# Reading a minibinder's interface, swap by swap

The starting design is an 88-residue helical minibinder that lays its first and fourth helices against the strands and neighbouring loops of its target, an organic solvent tolerance-like N-terminal domain-containing protein. Every structure here is a model, and every effect on binding comes from calculation, not experiment.

Target sequence: MIKAGTRYITPSGAELVVTKGGDGVLTDGEVPLQEKDSSNGFDGTATSADAMTINLGRRYQSDEEGVTVLVTKAGQCDLRYNGAPMEVQQPRKLPSSD

Starting binder sequence: SNYSDEDLDELFEVLRENVEFEGDEVFYKKYERLEKYRNKPRELLRAVEEFIKVFEKRGFDEDDEDAVAMYYIAIILLEFAKEKIAEQ

In silico complex, binder last:
């Protein structure tokens, strides 16, 4: 259960906050992200070899209507939801019909 | 420090995009104060608190992704301002 407003930290030290929750799991590759307030560290686990920079202030979302997160601290992360890569949300244009 | 000057530039760019998309004059006016004070940590802190108060006064739905995003961008700016004040 991923609740909106929950902050997460990644093995590389990147951070994000959930803007739309869901019942799945957030990972860096195969490594589950940890909630920032309860994290005990990643025990030396490295970020995924497929990690890419996730950018401060940008939102990432799952392929389908699911979780959306906002990056609160940039870093290397192979950000996934239920094993599927999350993609950066494109900047919206004004005015929008959605 | 958790945030660089480059991080601040990114935060303001993202916040401006969201404020302009919303088209809400109250948010826009509050945003202008944030930008005016971006290099004045104590004034920035107060301006960010006033920006956050717009969300608290209106209430925001946790299911409103855009409102949640703007709210947490403001929270990051609050943390930035506090960090800069502590460095003085």

On binder helix 1, D7 and L11 rest against the target's L56, V14 meets G57 and R58, and F21 reaches R92. Helix 4 sets V68, Y72, I73 and I76 on the target's T19, V17, L70 and T72, respectively. Salt bridges link the binder's E17 to R58, D66 to R59 and R92, and E79 to R7. Each mutant is built on the running best and compared with it, and swaps always name binder residues.

## Helices 1 and 4 along the strands

What does A67M do on helix 4? It is predicted to boost binding and becomes the running best. Neither alanine nor methionine keeps steady contact with the target, so the effect is presumably indirect. The binder's E20 now meets the target's L94, while E65 loses a hydrogen bond to the target's T68.

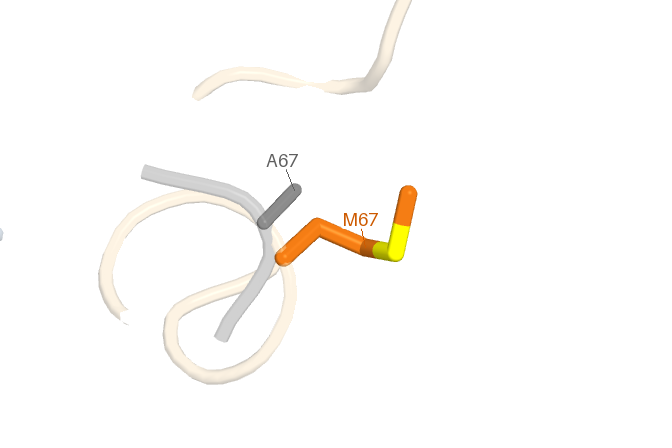
A67M, with the old side chain gray and the new one orange; target residues, blue in these close-ups, are too distant to be drawn here. Throughout, dashed lines are the polar contacts of just the one model drawn; the text counts only contacts that most of the models share.

How does E10L/L11A/I73A fare? Predicted affinity is far lower, and the model cannot place the binder reliably. E10 only grazed the target's L56, but L11 lay against it, and I73 against the target's L70. Shortening both to alanine plausibly strips away hydrophobic contact, although the swaps cannot be judged separately.

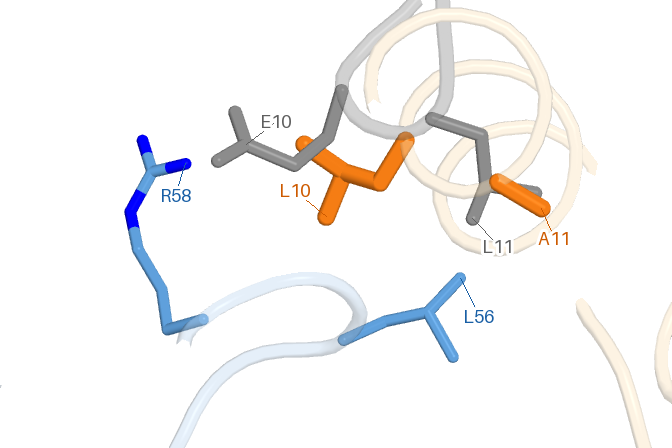
E10L and L11A beside the target's L56 and R58.

What about Y3R/E10A/Y72A? This mutant is expected to enhance affinity, and all three swaps are kept. In the binder's opening loop, Y3 leaned on the target's L56. R3 instead forms a salt bridge with E15 and a hydrogen bond to the backbone of T72, despite the like charge of R7 nearby. A10 settles against the target's L56, and A72 keeps the tyrosine's contact with V17.

The pose shifts, perhaps because the smaller side chains allow a different seating. Helix 1 gives up its contacts with the target's R58, while helix 4 adds contacts with A4, R7 and T19. No single swap can claim the gain.

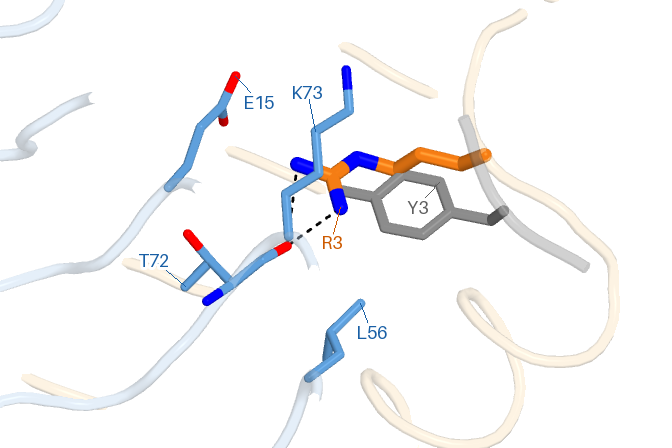
Y3R with the target's E15, L56, T72 and K73.

And E17D/I73E? The pair is predicted to diminish binding sharply, leaving no dependable pose. E17 merely brushed the target's R92, whereas I73 sat against its L70. Pressing a charge against leucine is costly, which makes I73E the likelier cause.

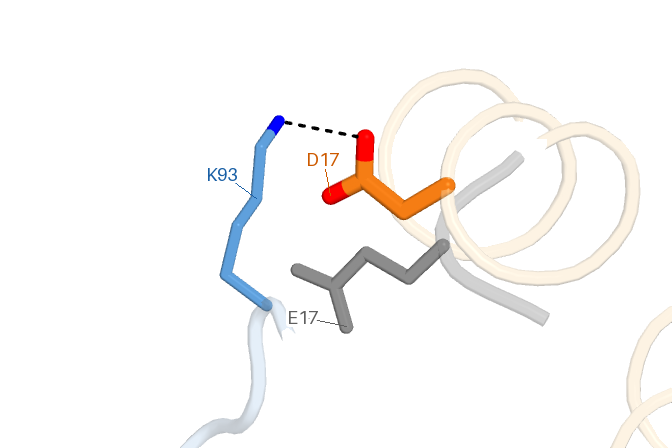
E17D near the target's K93.

## The R92 loop and the edges of the site

What follows from N18S/F21E/K53R? Predicted affinity is about the same, so the running best stays. On helix 1, N18 hydrogen-bonded to the target's R59 and R92, and F21 lay against R92 and L94. The serine only skims R59, and the glutamate R92 and K93. Position 53, on helix 3, has no steady contact either way, and I76 slips off the target's R7. The lost contacts appear dispensable.

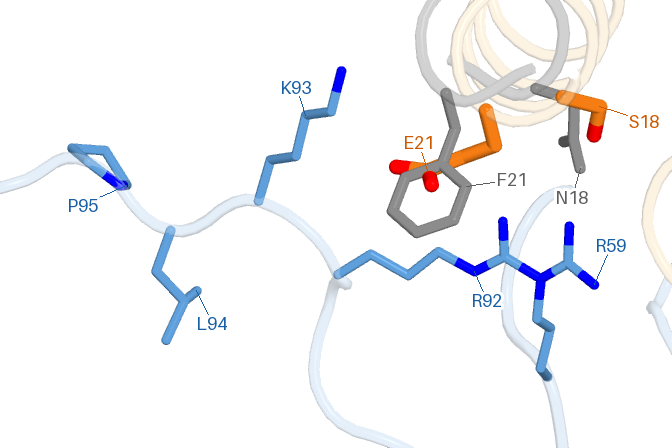
F21E and N18S beside the target's R59, R92, K93, L94 and P95.

How does the interface respond to D7S/D66H/I76S? The combination is predicted to be severely damaging, and the binder's placement becomes uncertain. D7 had touched the target's L56, D66 had paired with R92, and I76 had covered R7 and T72. Removing negative charge and nonpolar bulk together leaves several possible causes.

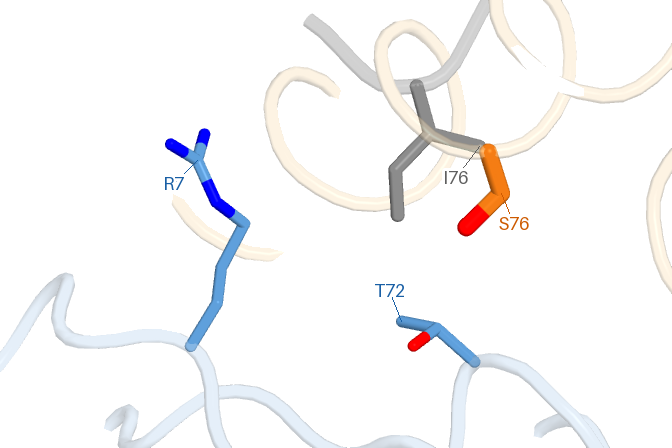
I76S with the target's R7 and T72.

What does F21E do alone? It is predicted to be tolerated, with no real change, and is not kept. The ring's contacts with the target's R92 and L94 give way to a glancing approach to R92. This side of the interface evidently needs no aromatic residue.

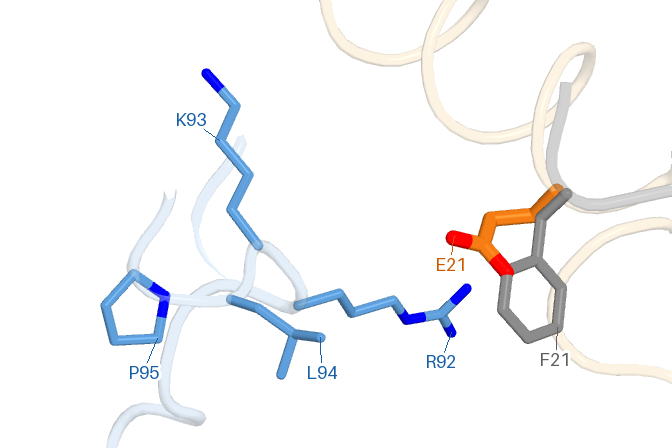
F21E facing the target's R92, K93, L94 and P95.

And R3E alone? Predicted affinity is much lower. Glutamate finds no steady partner, losing both the salt bridge to the target's E15 and the hydrogen bond to the T72 backbone. Arginine can donate hydrogen bonds and complement an acid, while glutamate does neither. This single swap shows that position 3 matters in the model.

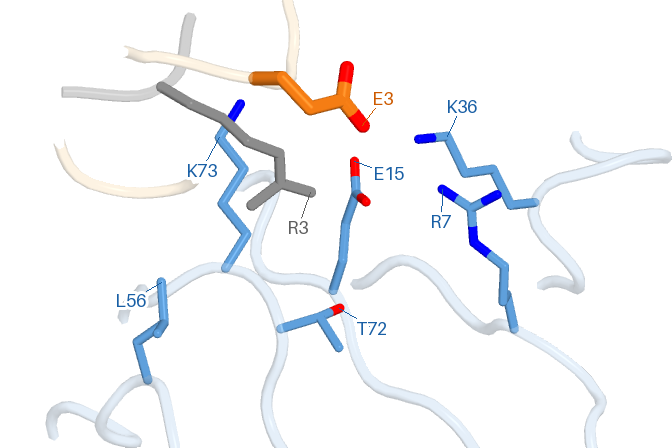
R3E among the target's R7, E15, K36, L56, T72 and K73.

Where does N18I/F21W/I76V lead? It is expected to reduce affinity. Tryptophan spreads over the target loop from R92 to P95, and the binder's D66 and E79 gain salt bridges to R59 and K36. However, I18 cannot make the asparagine's hydrogen bonds, and V76 keeps the target's T72 but loses R7. Since N18 was replaced earlier without apparent cost, the shorter residue at 76 is a reasonable suspect.

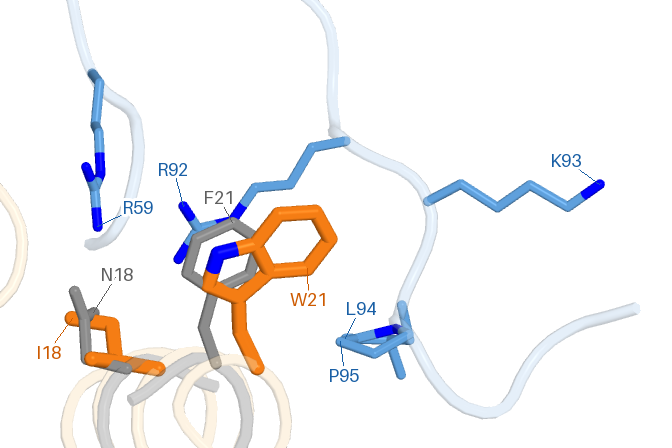
F21W and N18I with the target's R59, R92, K93, L94 and P95.

What comes of R3Y/F21L/I76T? The mutant is predicted to diminish binding greatly. The restored tyrosine only brushes the target's E15, T72 and K73, and T76 hardly reaches R7 and T72. L21 lies against the target's L94 and P95, and the binder's V68 leaves A4. Losing the arginine is a likely contributor, perhaps compounded by the smaller, more polar residue at 76.

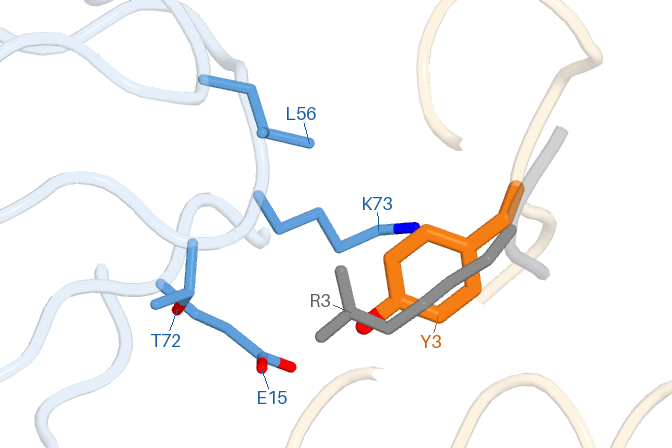
R3Y near the target's E15, L56, T72 and K73.

## Helix 2 and the charged positions

What happens with Y37K on helix 2? Predicted affinity is essentially unchanged, and the running best stands. Neither residue has a steady partner on the target, which fits the indifference to a new charge.

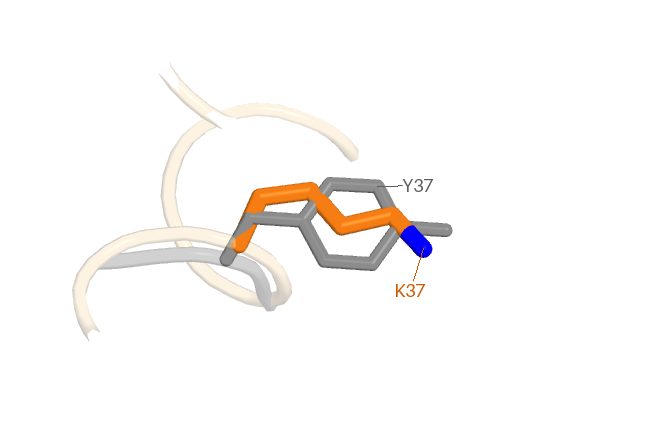
Y37K, with no target residue close enough to draw.

How does D7K/F21M turn out? It is expected to reduce affinity substantially. M21 touches the target's L94 and P95 but leaves R92, and K7 only grazes L56 and T72. The binder's R3, though unchanged, loses its links to the target's E15 and T72. One reading is that D7 helps position that arginine, and a lysine in its place repels it.

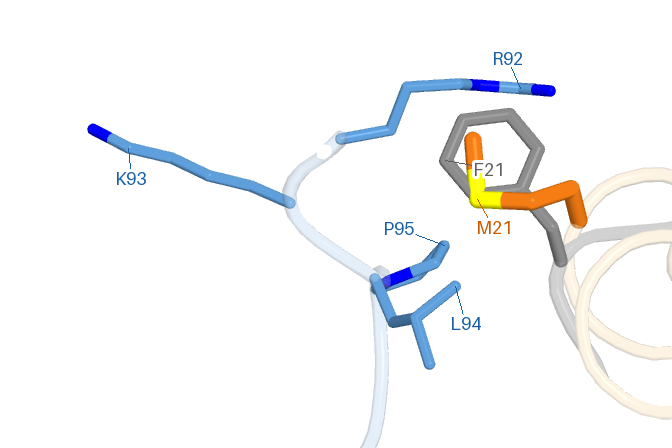
F21M beside the target's R92, K93, L94 and P95.

What of D7V/E17D/D66L? Predicted affinity is far lower, with no trustworthy pose to inspect. Valine might seem suited to the target's L56, but it removes the charge near the binder's R3, and leucine cannot replace the salt bridge from D66 to the target's R92. E17 had only a marginal contact with R92, so the lost aspartates are the likelier explanation.

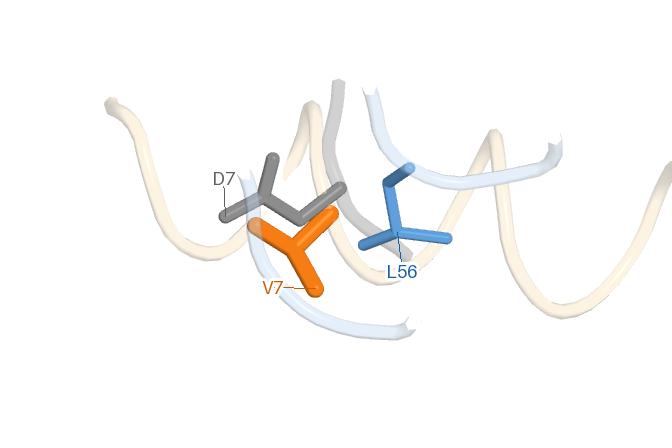
D7V near the target's L56, with the mutant laid onto the earlier design's pose.

What is the effect of K29R/Y71K, on helices 2 and 4? The pair is predicted to be advantageous and joins the running best. Neither position holds a steady target contact before or after. The binder's E65 gains a hydrogen bond to the target's T19, but the contacts do not show how these swaps bring that about.

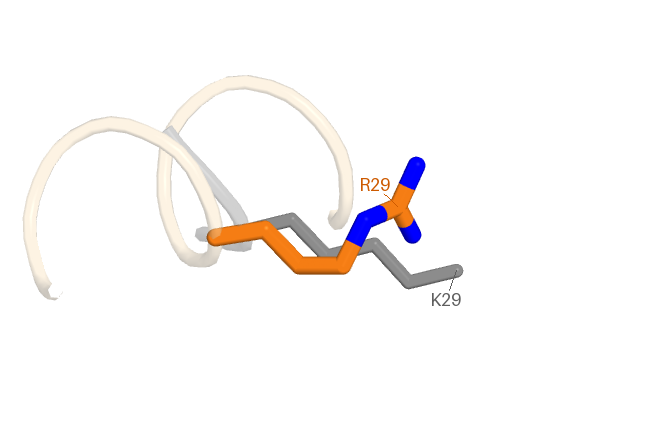
K29R, with no target residue near enough to appear.

And R3Q/D66M? This mutant is predicted to diminish binding steeply. Glutamine holds none of the arginine's contacts with the target's E15 and T72, suggesting that polarity alone is not enough. M66 touches the target's R92 without a salt bridge. The binder's N18 and F21 also let go of R92, and F21 leaves K93, so both ends of the interface lose contacts.

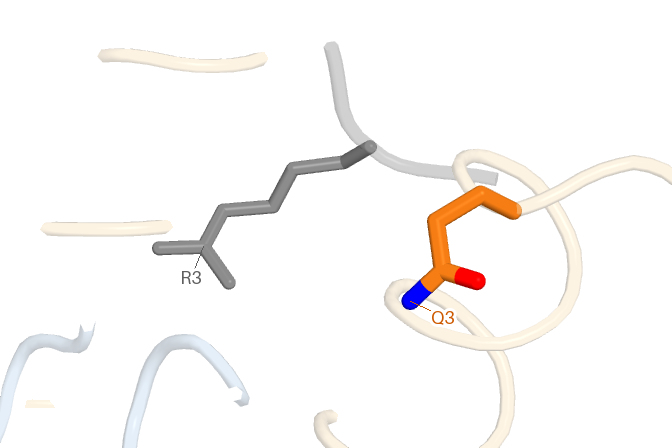
R3Q, with the old binder laid onto the new pose and no target residue close enough to draw.

## The end of helix 1 and the face of helix 4

How does N18S/F21E/L34A compare? Predicted affinity is higher, and it becomes the running best. S18 gives up the hydrogen bonds to the target's R59 and R92, and E21 abandons most of the ring's contact with the R92 to P95 loop. Position 34, on helix 2, has no steady target contact, but the binder's I73 regains its seat on the target's L70. N18S/F21E was neutral alongside K53R, so L34A or the changed background may matter, though neither is isolated.

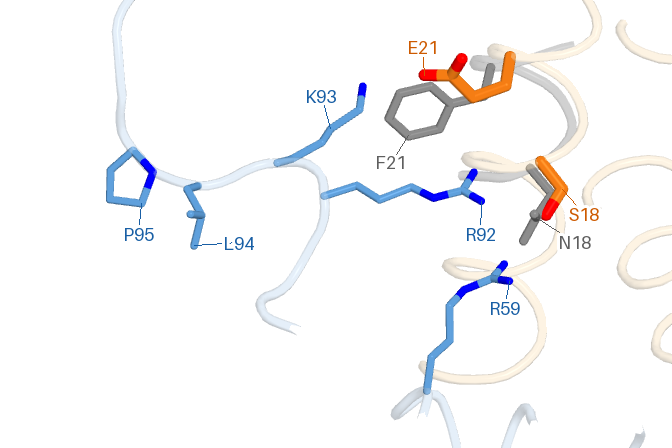
F21E and N18S with the target's R59, R92, K93, L94 and P95.

What does A10L/A69R/I76V bring? It is expected to reduce affinity. L10 still meets the target's L56, and V76 still meets T72. A69 only skimmed T19, R59 and L70, whereas R69 presses against L70 and the like-charged R59. Repulsion and crowding may explain why the binder's E65 loses its hydrogen bond to T19 and D66 its salt bridge to R92.

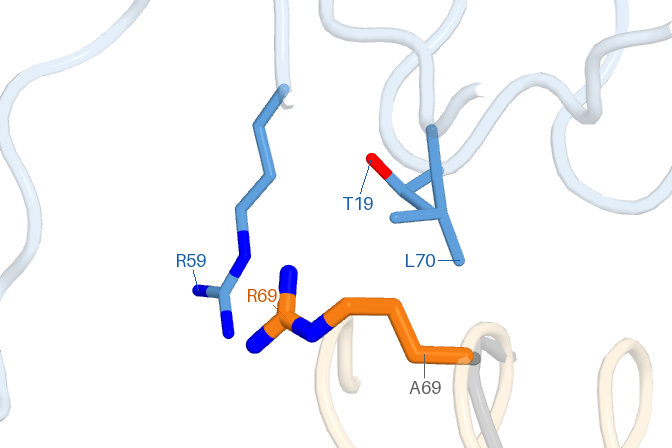
A69R among the target's T19, R59 and L70.

Where does R3D/E62K/D66Y leave the design? Predicted affinity is much lower. D3 loses the hydrogen bond to the target's T72 backbone, and Y66 trades the R92 salt bridge for a faint contact with R59. Loop position 62 grazes the target's A4 either way, while the binder's E65 loses its hydrogen bond to T19 and its contact with K20. As with glutamate, an acid at position 3 finds no partner.

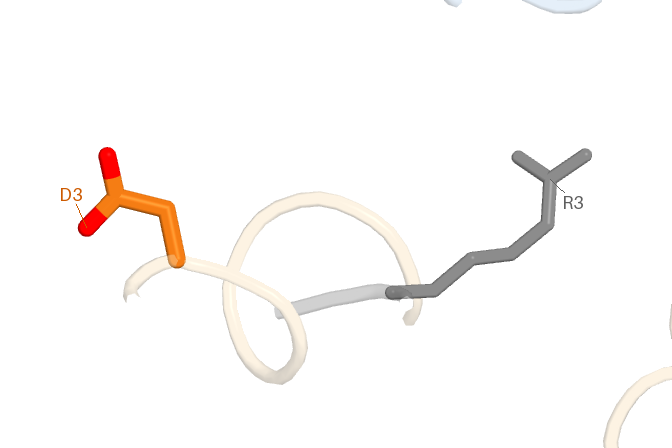
R3D, with the old binder laid onto the new pose and no target residue within drawing range.

And E21Q/V68Q/I76H? The swaps are predicted to be very damaging together. Q21 loses an already faint contact with the target's R92, and Q68 keeps A4 but leaves T19. H76 retains contact with T72 and even hydrogen-bonds to it, yet the binder's R3 loses its bond to that residue's backbone. Polar residues seem poor substitutes for the branched hydrophobic ones on this face.

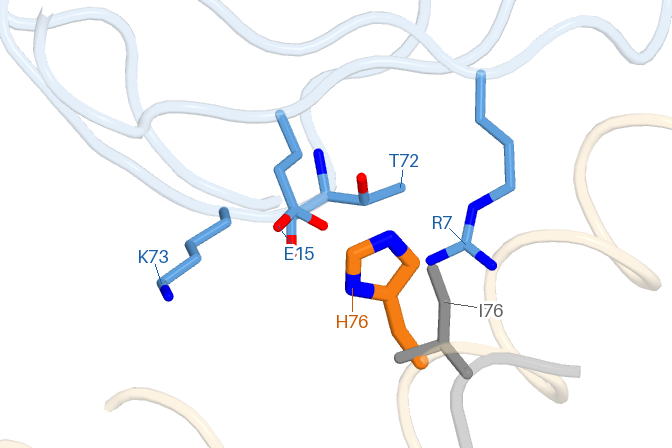
I76H with the target's R7, E15, T72 and K73.

## The interface as a whole

The overall best carries Y3R/E10A/N18S/F21E/K29R/L34A/A67M/Y71K/Y72A. Its predicted affinity is far higher than the starting design's, and its interface is modelled with confidence.

Final binder sequence: SNRSDEDLDALFEVLRESVEEEGDEVFYRKYERAEKYRNKPRELLRAVEEFIKVFEKRGFDEDDEDMVAMKAIAIILLEFAKEKIAEQ

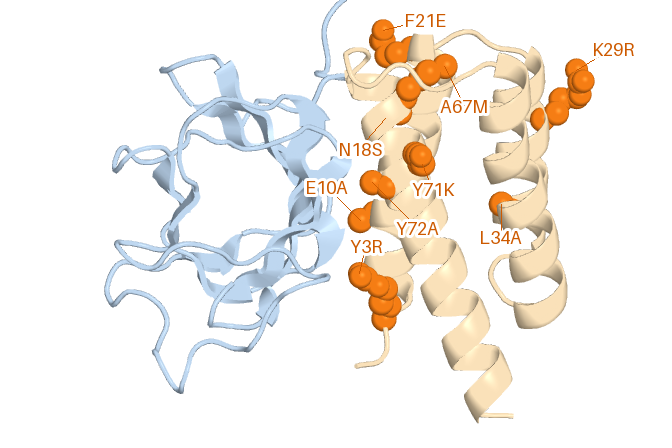
The final complex, with the target pale blue, the binder pale orange and side chains that differ from the start as orange spheres.

The predictions favor arginine at binder position 3, where it reaches the target's T72 backbone and, in some models, E15. They also favor acids facing the target's basic and polar residues: D66 at R92, E79 at R7, and E65 at T19 and K20. D7 is worth keeping beside the target's L56, possibly as support for R3.

Between these polar contacts, the models prefer a nonpolar face. The binder's A10 and L11 meet L56, V14 meets G57 and L70, V68 meets A4 and T19, A72 meets V17, I73 meets L70, and I76 meets T72. Positions 18 and 21 can do without extensive contact with the R92 loop.

The predictions argue against replacing R3, removing the charges at 7 or 66, putting arginine at 69 next to the target's R59, and making 11, 68, 73 or 76 smaller or polar. Only the warning about R3 rests on a single swap; the others are inferred from combined mutants.